# Minibinder designs against a Mycoplasmatota single-strand DNA-binding protein

Target sequence: MLNQTILVGKIIGNPVKEVLDNNKMKTRLTLEIKRGFKNPDTMQYDSDFVTVDLSEGITSTAYDHLKAGVTVGVKARICSVTKETDEGIIYVPEILGEKITFISASKQSETW

Starting binder sequence: GGKSMTLEELIKKGKEYIKNNPDAEIESPFFSEEDLYVYAFNVDGEIVVIVVFDEDFSEEDLEEMKKQAVEYLKQ

Modelled complex:
């Protein structure tokens, strides 16, 4: 069985911390992820905006660096959240980030 | 005082490393300490710095993250 995804994108907005019913904490990110192909009408790369829930296994040190504008790489899996509605039980897919890295890319300095 | 470096300081350290080591390969971190690993490498004139905090990162996972970072830059 295989359930794995790798996401590289820029954090949009401030991460949201949530306290769950069992006093556990969950951090939620929104990542802007550019598509791998150009929009033929604009000749630009469109973006997807993807919500990622961070695992409790991610350390407090990593959490302290999660800020809007920071580019990250996330190793994640797609998990299922069970929700009760007036019409019965539904299963909602969510992305659970299990490992995270911080990525910076820039051109080398030029001194012309 | 602590010796905790900020993300910005670690990224700057990586950029300075590549200026002095333009042919550096990404096989190992250029800077590491307990629960901190920093990688830097040059891709077609762009400096990429990857900072890993407190993560058990396999070599295979790191290679995939490097690949995805390079693909991200090409956009």
């Amino acid at each position: 069985m295989l359930n794995q995804t790798i996401l590289v994108g820029k954090i949009i907005g401030n991460p949201v911390k949530e306290v769950l019913d069992n006093n556990k904490m969950k951090t939620r990110l929104t990542l802007e992820i550019k598509r791998g192909f150009k929009n033929p009408d604009t000749m630009q790369y469109d973006s997807d905006f993807v919500t990622v829930d961070l695992s409790e296994g991610i350390t407090s040190t990593a959490y302290d660096h999660l800020k809007a504008g920071v580019t990250v790489g996330v190793k994640a899996r797609i998990c299922s959240v069970t929700k009760e509605t007036d019409e019965g039980i539904i299963y909602v897919p969510e992305i659970l980030g299990e490992k995270i890295t911080f990525i910076s890319a820039s051109k080398q300095s030029e001194t012309w | 005082g602590g010796k905790s470096m900020t993300l910005e300081e670690l990224i700057k350290k990586g950029k300075e490393y590549i200026k002095n080591n333009p042919d550096a390969e990404i096989e190992s971190p250029f800077f590491s300490e307990e629960d901190l690993y920093v990688y830097a490498f040059n891709v077609d004139g762009e400096i990429v710095v990857i900072v890993v905090f407190d993560e058990d990162f396999s070599e295979e996972d790191l290679e995939e993250m490097k690949k995805q970072a390079v693909e991200y830059l090409k956009q």

All structures and binding outcomes described here were predicted by computation, and none was measured in a laboratory.

## Design 1

The replacement p.Phe30Val altered a residue in the binder's first strand that had no stable contact with the target. The design ranked better than the starting binder and became the parent sequence.

Val30 made no stable contact either. Farther away, binder Tyr72, Leu73 and Gln75 gained contacts with target Lys34, Ser106 and the Arg35 backbone, respectively. Any benefit was presumably indirect.

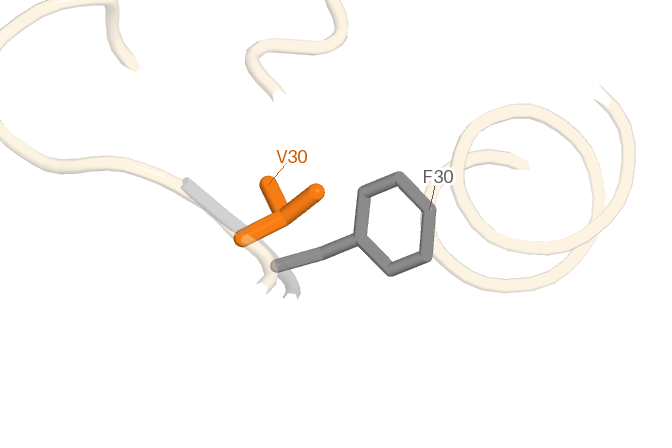
Close-up of p.Phe30Val, with the old side chain gray and the new one orange; target residues, blue in the close-ups, are too distant to be drawn here. Only one of the repeated predictions is pictured each time, with dashes for its possible hydrogen bonds; the discussion ignores those that don't recur across predictions.

## Design 2

Binder Ile47, in the third strand, paired through its backbone with target Ser106 and lay against Gln108. With p.Ile47Gln, the design ranked worse than the parent sequence, which was kept.

Glutamine preserved both contacts, although binder Asp56 lost a hydrogen bond to target Lys99 and binder Met65 left target Ile103. A branched, hydrophobic side chain may have supported the strand better than a flexible, polar one.

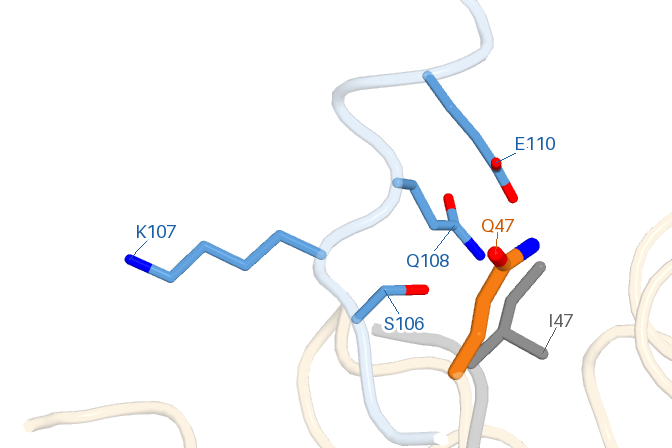
The p.Ile47Gln site with target Ser106, Lys107 and Gln108.

## Design 3

In p.Gly45Asp/p.Ile50Val/p.Gln75Asp, the original loop glycine shared a backbone hydrogen bond with target Gln108, and the third-strand isoleucine touched Thr101. The terminal glutamine contacted target Lys34 and Tyr45 and bonded to the Arg35 backbone. The combination ranked worse and was dropped.

Asp45 and Val50 kept their predecessors' contacts, but Asp75 only grazed target Tyr45. Its shorter reach may have mattered, although the three effects could not be separated.

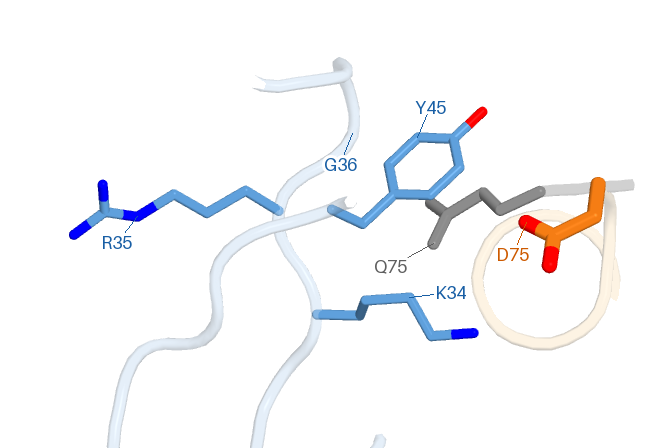
The p.Gln75Asp site with target Lys34, Arg35 and Tyr45.

## Design 4

The pair p.Val48His/p.Tyr72Asp changed a third-strand valine that skimmed target Ile103, Ser104 and Ala105, and a second-helix tyrosine that rested on Lys34. It ranked far worse, leaving the parent sequence unchanged.

His48 reached target Ala105, while Asp72 lost Lys34 and hardly met Val8. Exchanging a broad aromatic ring for a small carboxylate beside a nonpolar residue was a plausible cost, but the histidine could also have contributed.

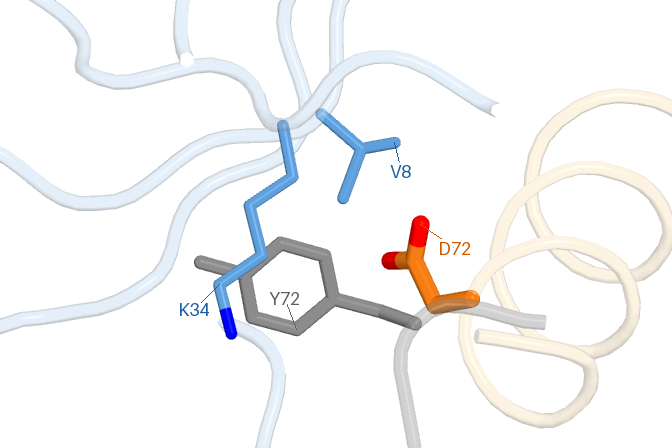
The p.Tyr72Asp site with target Val8 and Lys34.

## Design 5

Next came p.Val49Ala/p.Phe53His/p.Met65Phe. Binder Val49 paired with the target Ser104 backbone, and loop residue Phe53 covered target Thr61, Ala62, His65 and Phe102. Met65, in the second helix, lay across target Ile6, Val8, Gly73, Thr101 and Ile103. A far worse ranking ruled this design out.

Ala49 kept the backbone bond, and Phe65 retained everything but Val8. His53 hydrogen-bonded to target Thr61 but gave up the other partners. The polar ring probably suited this largely nonpolar patch poorly, though it was not tested alone.

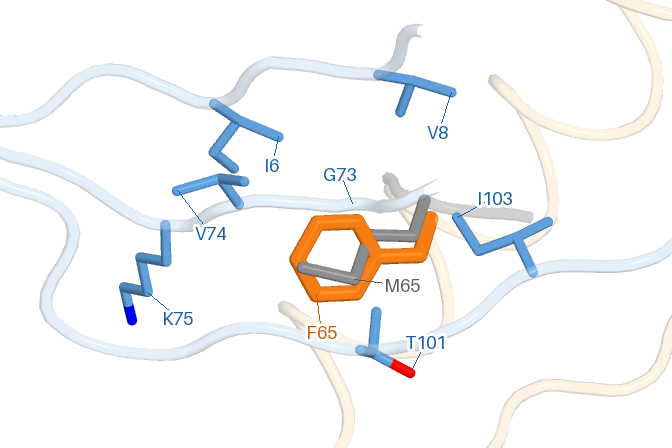
The p.Met65Phe site with target Ile6, Val8, Gly73, Thr101 and Ile103.

## Design 6

The replacements p.Ile50Glu/p.Phe53Trp affected the isoleucine on target Thr101 and the phenylalanine on the patch around target Phe102. The parent sequence stayed, as this design ranked worse.

Trp53 kept the same neighbors, whereas Glu50 only brushed target Thr101, Phe102 and Ile103. A charge on that mostly hydrophobic stretch was a likely liability; tryptophan's extra bulk may have been another.

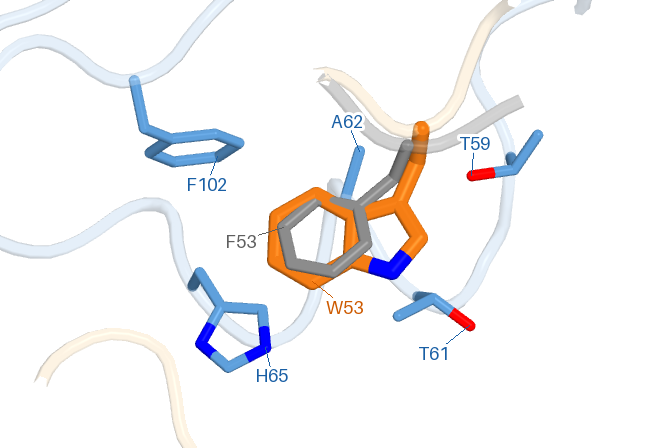
The p.Phe53Trp site with target Thr61, Ala62, His65 and Phe102.

## Design 7

Two tyrosines entered with p.Val48Tyr/p.Leu73Tyr. Binder Val48 had only skimmed the target, while Leu73, in the second helix, touched target Ala105 and Ser106. This design ranked better and was adopted as the parent sequence.

Both rings settled against target Ala105, whose small side chain presumably left room for them. Binder Asn42 gained a hydrogen bond to target Gln108 and binder Ala69 met target Ile103, although Gln75 lost its bond to target Arg35. Neither tyrosine could be credited individually.

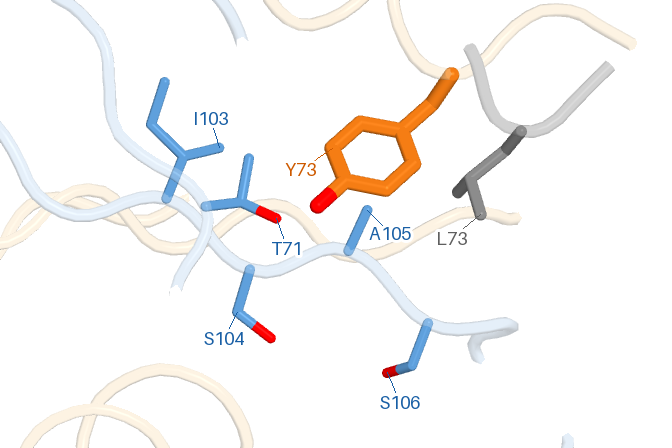
The p.Leu73Tyr site with target Thr71, Ala105 and Ser106.

## Design 8

Before p.Gly45Asp/p.Glu46Ala/p.Val49Ala, binder Gly45 and Val49 made backbone bonds with target Gln108 and Ser104, and third-strand Glu46 formed a salt bridge with target Lys107. The new sequence ranked worse and was set aside.

The backbone bonds survived, and binder Lys15 gained contacts with target Ser104 and Ala105, but Ala46 could not form the salt bridge. That loss may have counted, as may alanine's weaker strand preference at 49 or reduced loop flexibility at 45.

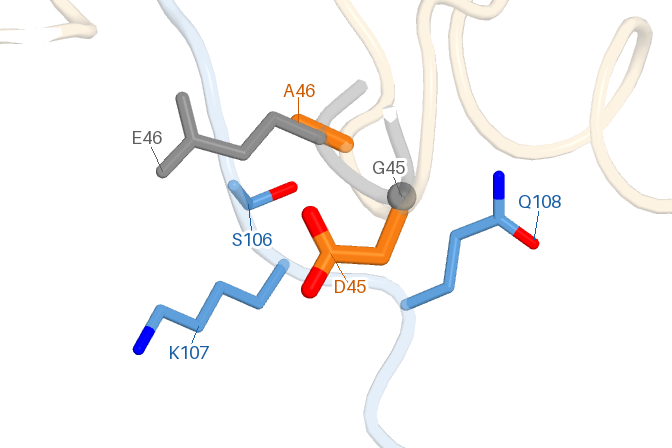
The p.Gly45Asp/p.Glu46Ala sites with target Ser106, Lys107 and Gln108.

## Design 9

The single replacement p.Gln68Arg changed a second-helix residue resting on target Ile6. It ranked about level with the parent sequence and was not carried forward.

Arg68 kept that contact, bonded to the Ile6 backbone and reached target Val8. The cost of immobilizing and desolvating a long, charged side chain may have offset these additions.

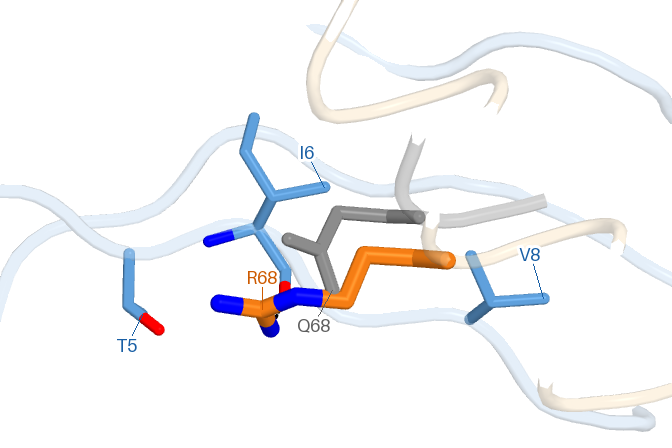
The p.Gln68Arg site with target Thr5, Ile6 and Val8.

## Design 10

Binder Glu46 was salt-bridged to target Lys107, while Ala69 and Tyr73 in the second helix touched target Ile103 and Ala105. Applying p.Glu46Asp/p.Ala69Phe/p.Tyr73Met gave a design that ranked worse, so the parent sequence was retained.

The shorter Asp46 still touched Lys107 but lost the salt bridge. Phe69 added target Ser104, and Met73 remained on Ala105. Weaker charge pairing, crowding at 69 or loss of the ring at 73 could each have been responsible.

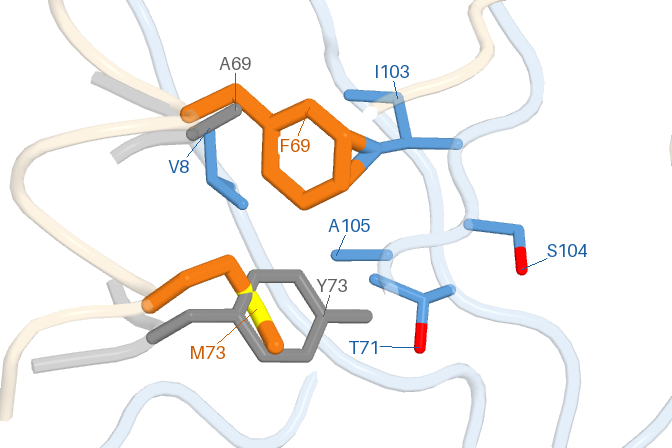
The p.Ala69Phe/p.Tyr73Met sites with target Ile103, Ser104 and Ala105.

## Design 11

The set p.Met5Asn/p.Val51Leu/p.Ala69Leu involved a loop methionine grazing target His65, a third-strand valine paired with the Phe102 backbone, and the alanine on Ile103. It ranked far worse and went no further.

All three interactions persisted, and Leu51 added side-chain contact with Phe102. However, binder Tyr72 came away from target Val8 and Gly9. Added bulk at 51 or 69 may have displaced the second helix.

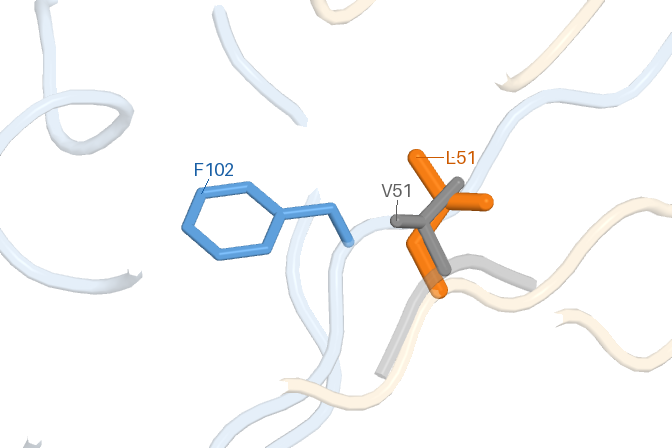
The p.Val51Leu site with target Phe102.

## Design 12

In p.Tyr48Asp/p.Phe53Tyr/p.Gln68Glu, the outgoing residues touched target Ala105, the patch around Phe102, and Ile6, respectively. The result ranked far worse than the parent sequence and was discarded.

The modeled strand pairing slipped by one residue: binder positions 46, 48 and 50 now bonded to target Gln108, Ser106 and Ser104. Tyr53 left its patch for target Thr101, and Glu68 moved to Val8. The shifted register probably disrupted packing, but which replacement triggered it was unclear.

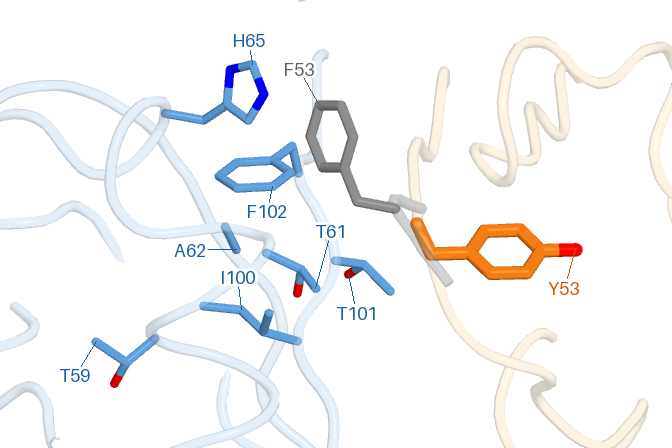
The p.Phe53Tyr site with target Thr61, His65, Thr101 and Phe102.

## Design 13

Binder Leu7, in the first helix, sat against target Phe102, and loop residue Asp54 touched target Thr59. Their replacement in p.Leu7Phe/p.Asp54Val ranked far worse, and the parent sequence again stood.

Phe7 still met Phe102, while Val54 had no lasting target contact. These small differences did not account for so large a decline; crowding by the ring or a loop ill-suited to valine were possibilities.

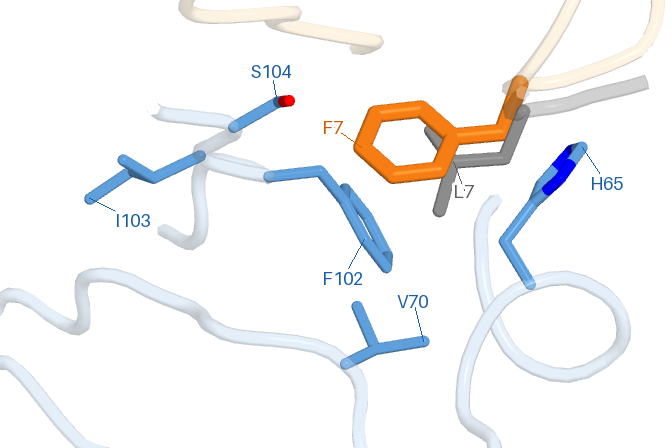
The p.Leu7Phe site with target His65, Val70 and Phe102.

## Design 14

The combination p.Leu36Val/p.Ile50Phe/p.Phe57Tyr altered a second-strand leucine without stable target contacts, the isoleucine on target Thr101, and a loop phenylalanine on target Lys99 and Thr101. Ranking better, it took over as the parent sequence.

Val36 likewise had no stable contact. Phe50 spanned target Thr101 and Ile103, and Tyr57 kept its packing while adding a hydrogen bond to Thr101. Wider hydrophobic coverage and the new hydroxyl plausibly helped, though their shares were unresolved.

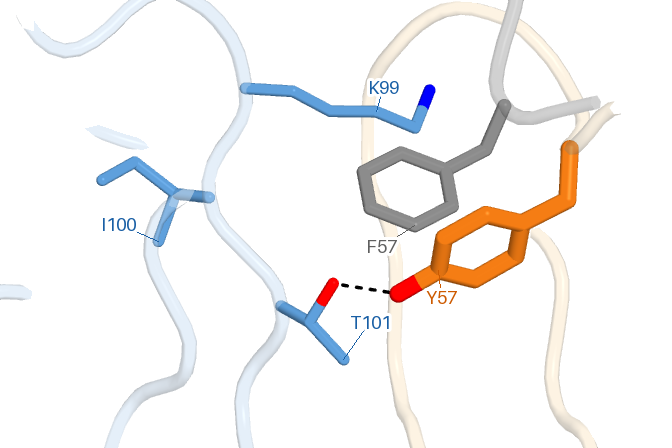
The p.Phe57Tyr site with target Lys99, Ile100 and Thr101.

## Design 15

Binder Asp54 now hydrogen-bonded to target Thr59. With p.Asp54Ser the ranking was essentially unchanged, and the parent sequence kept its aspartate.

Ser54 made no stable target contact, suggesting that the bond contributed little. Losing the Thr59 contact was therefore unlikely, by itself, to explain design 13.

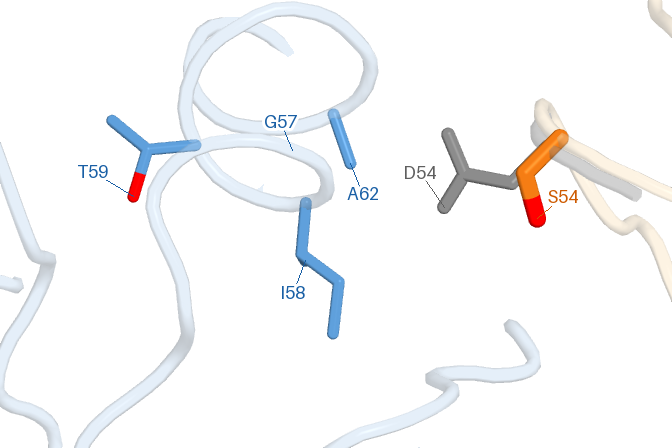
The p.Asp54Ser site with target Gly57, Thr59 and Ala62.

## Design 16

The pair p.Leu7Thr/p.Val49Lys changed the leucine on target His65 and Phe102 and the valine paired with the target Ser104 backbone. This design ranked far worse and was not kept.

No reliable bound arrangement was predicted, so new contacts could not be assigned. Both replacements removed hydrophobic residues, which may have undermined the binder's fold or its interface.

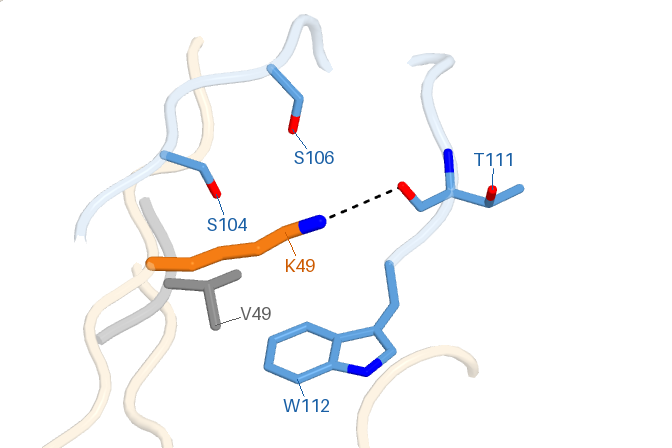
The p.Val49Lys site with target Ser104, Ser106, Thr111 and Trp112.

## Final binder

Design 14 was the best overall. It carried p.Phe30Val/p.Leu36Val/p.Val48Tyr/p.Ile50Phe/p.Phe57Tyr/p.Leu73Tyr and ranked far better than the starting binder, with a confidently predicted interface.

Final sequence: GGKSMTLEELIKKGKEYIKNNPDAEIESPVFSEEDVYVYAFNVDGEIYVFVVFDEDYSEEDLEEMKKQAVEYYKQ

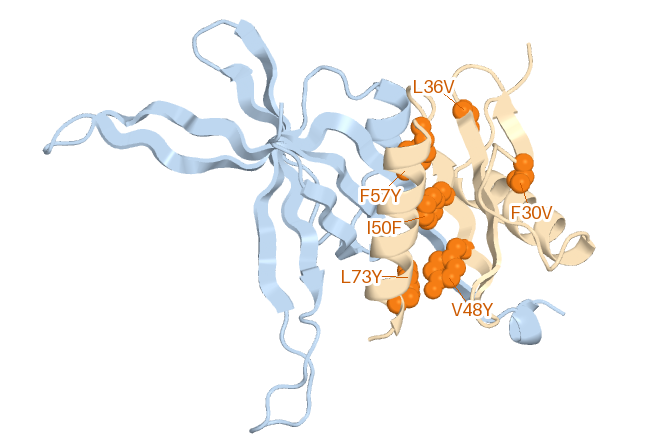
The final complex, with the target pale blue, the binder pale orange and the side chains that differ from the start as orange spheres.

## What the predictions favored

The predictions favored a binder strand paired along the target's Phe102 to Gln108 segment, through the backbones of binder Gly45, Ile47, Val49 and Val51. The best design kept glycine and branched hydrophobic residues there. Binder Leu7 and Phe53 covered target His65 and Phe102, while Met65, a small Ala69 and aromatic Tyr72 lined the target's sheet around Ile6, Val8 and Ile103.

Aromatic side chains were favored, in pairs, at binder positions 48 and 73 beside target Ala105, and at 50 and 57 around target Thr101. Acidic binder residues complemented target lysines: Asp61 paired with Lys75, and both designs that broke the earlier bridge from Glu46 to Lys107 ranked worse. Away from the interface, valine was preferred to phenylalanine at binder position 30.

The predictions argued against glutamine at binder position 47. More tentatively, because these replacements came in groups, they disfavored acidic residues at 45, 48, 50, 72 and 75, bulk at 69, and the alternatives tried at 7, 49 and 53. Gaining a hydrogen bond at 68 or losing one at 54 made little predicted difference.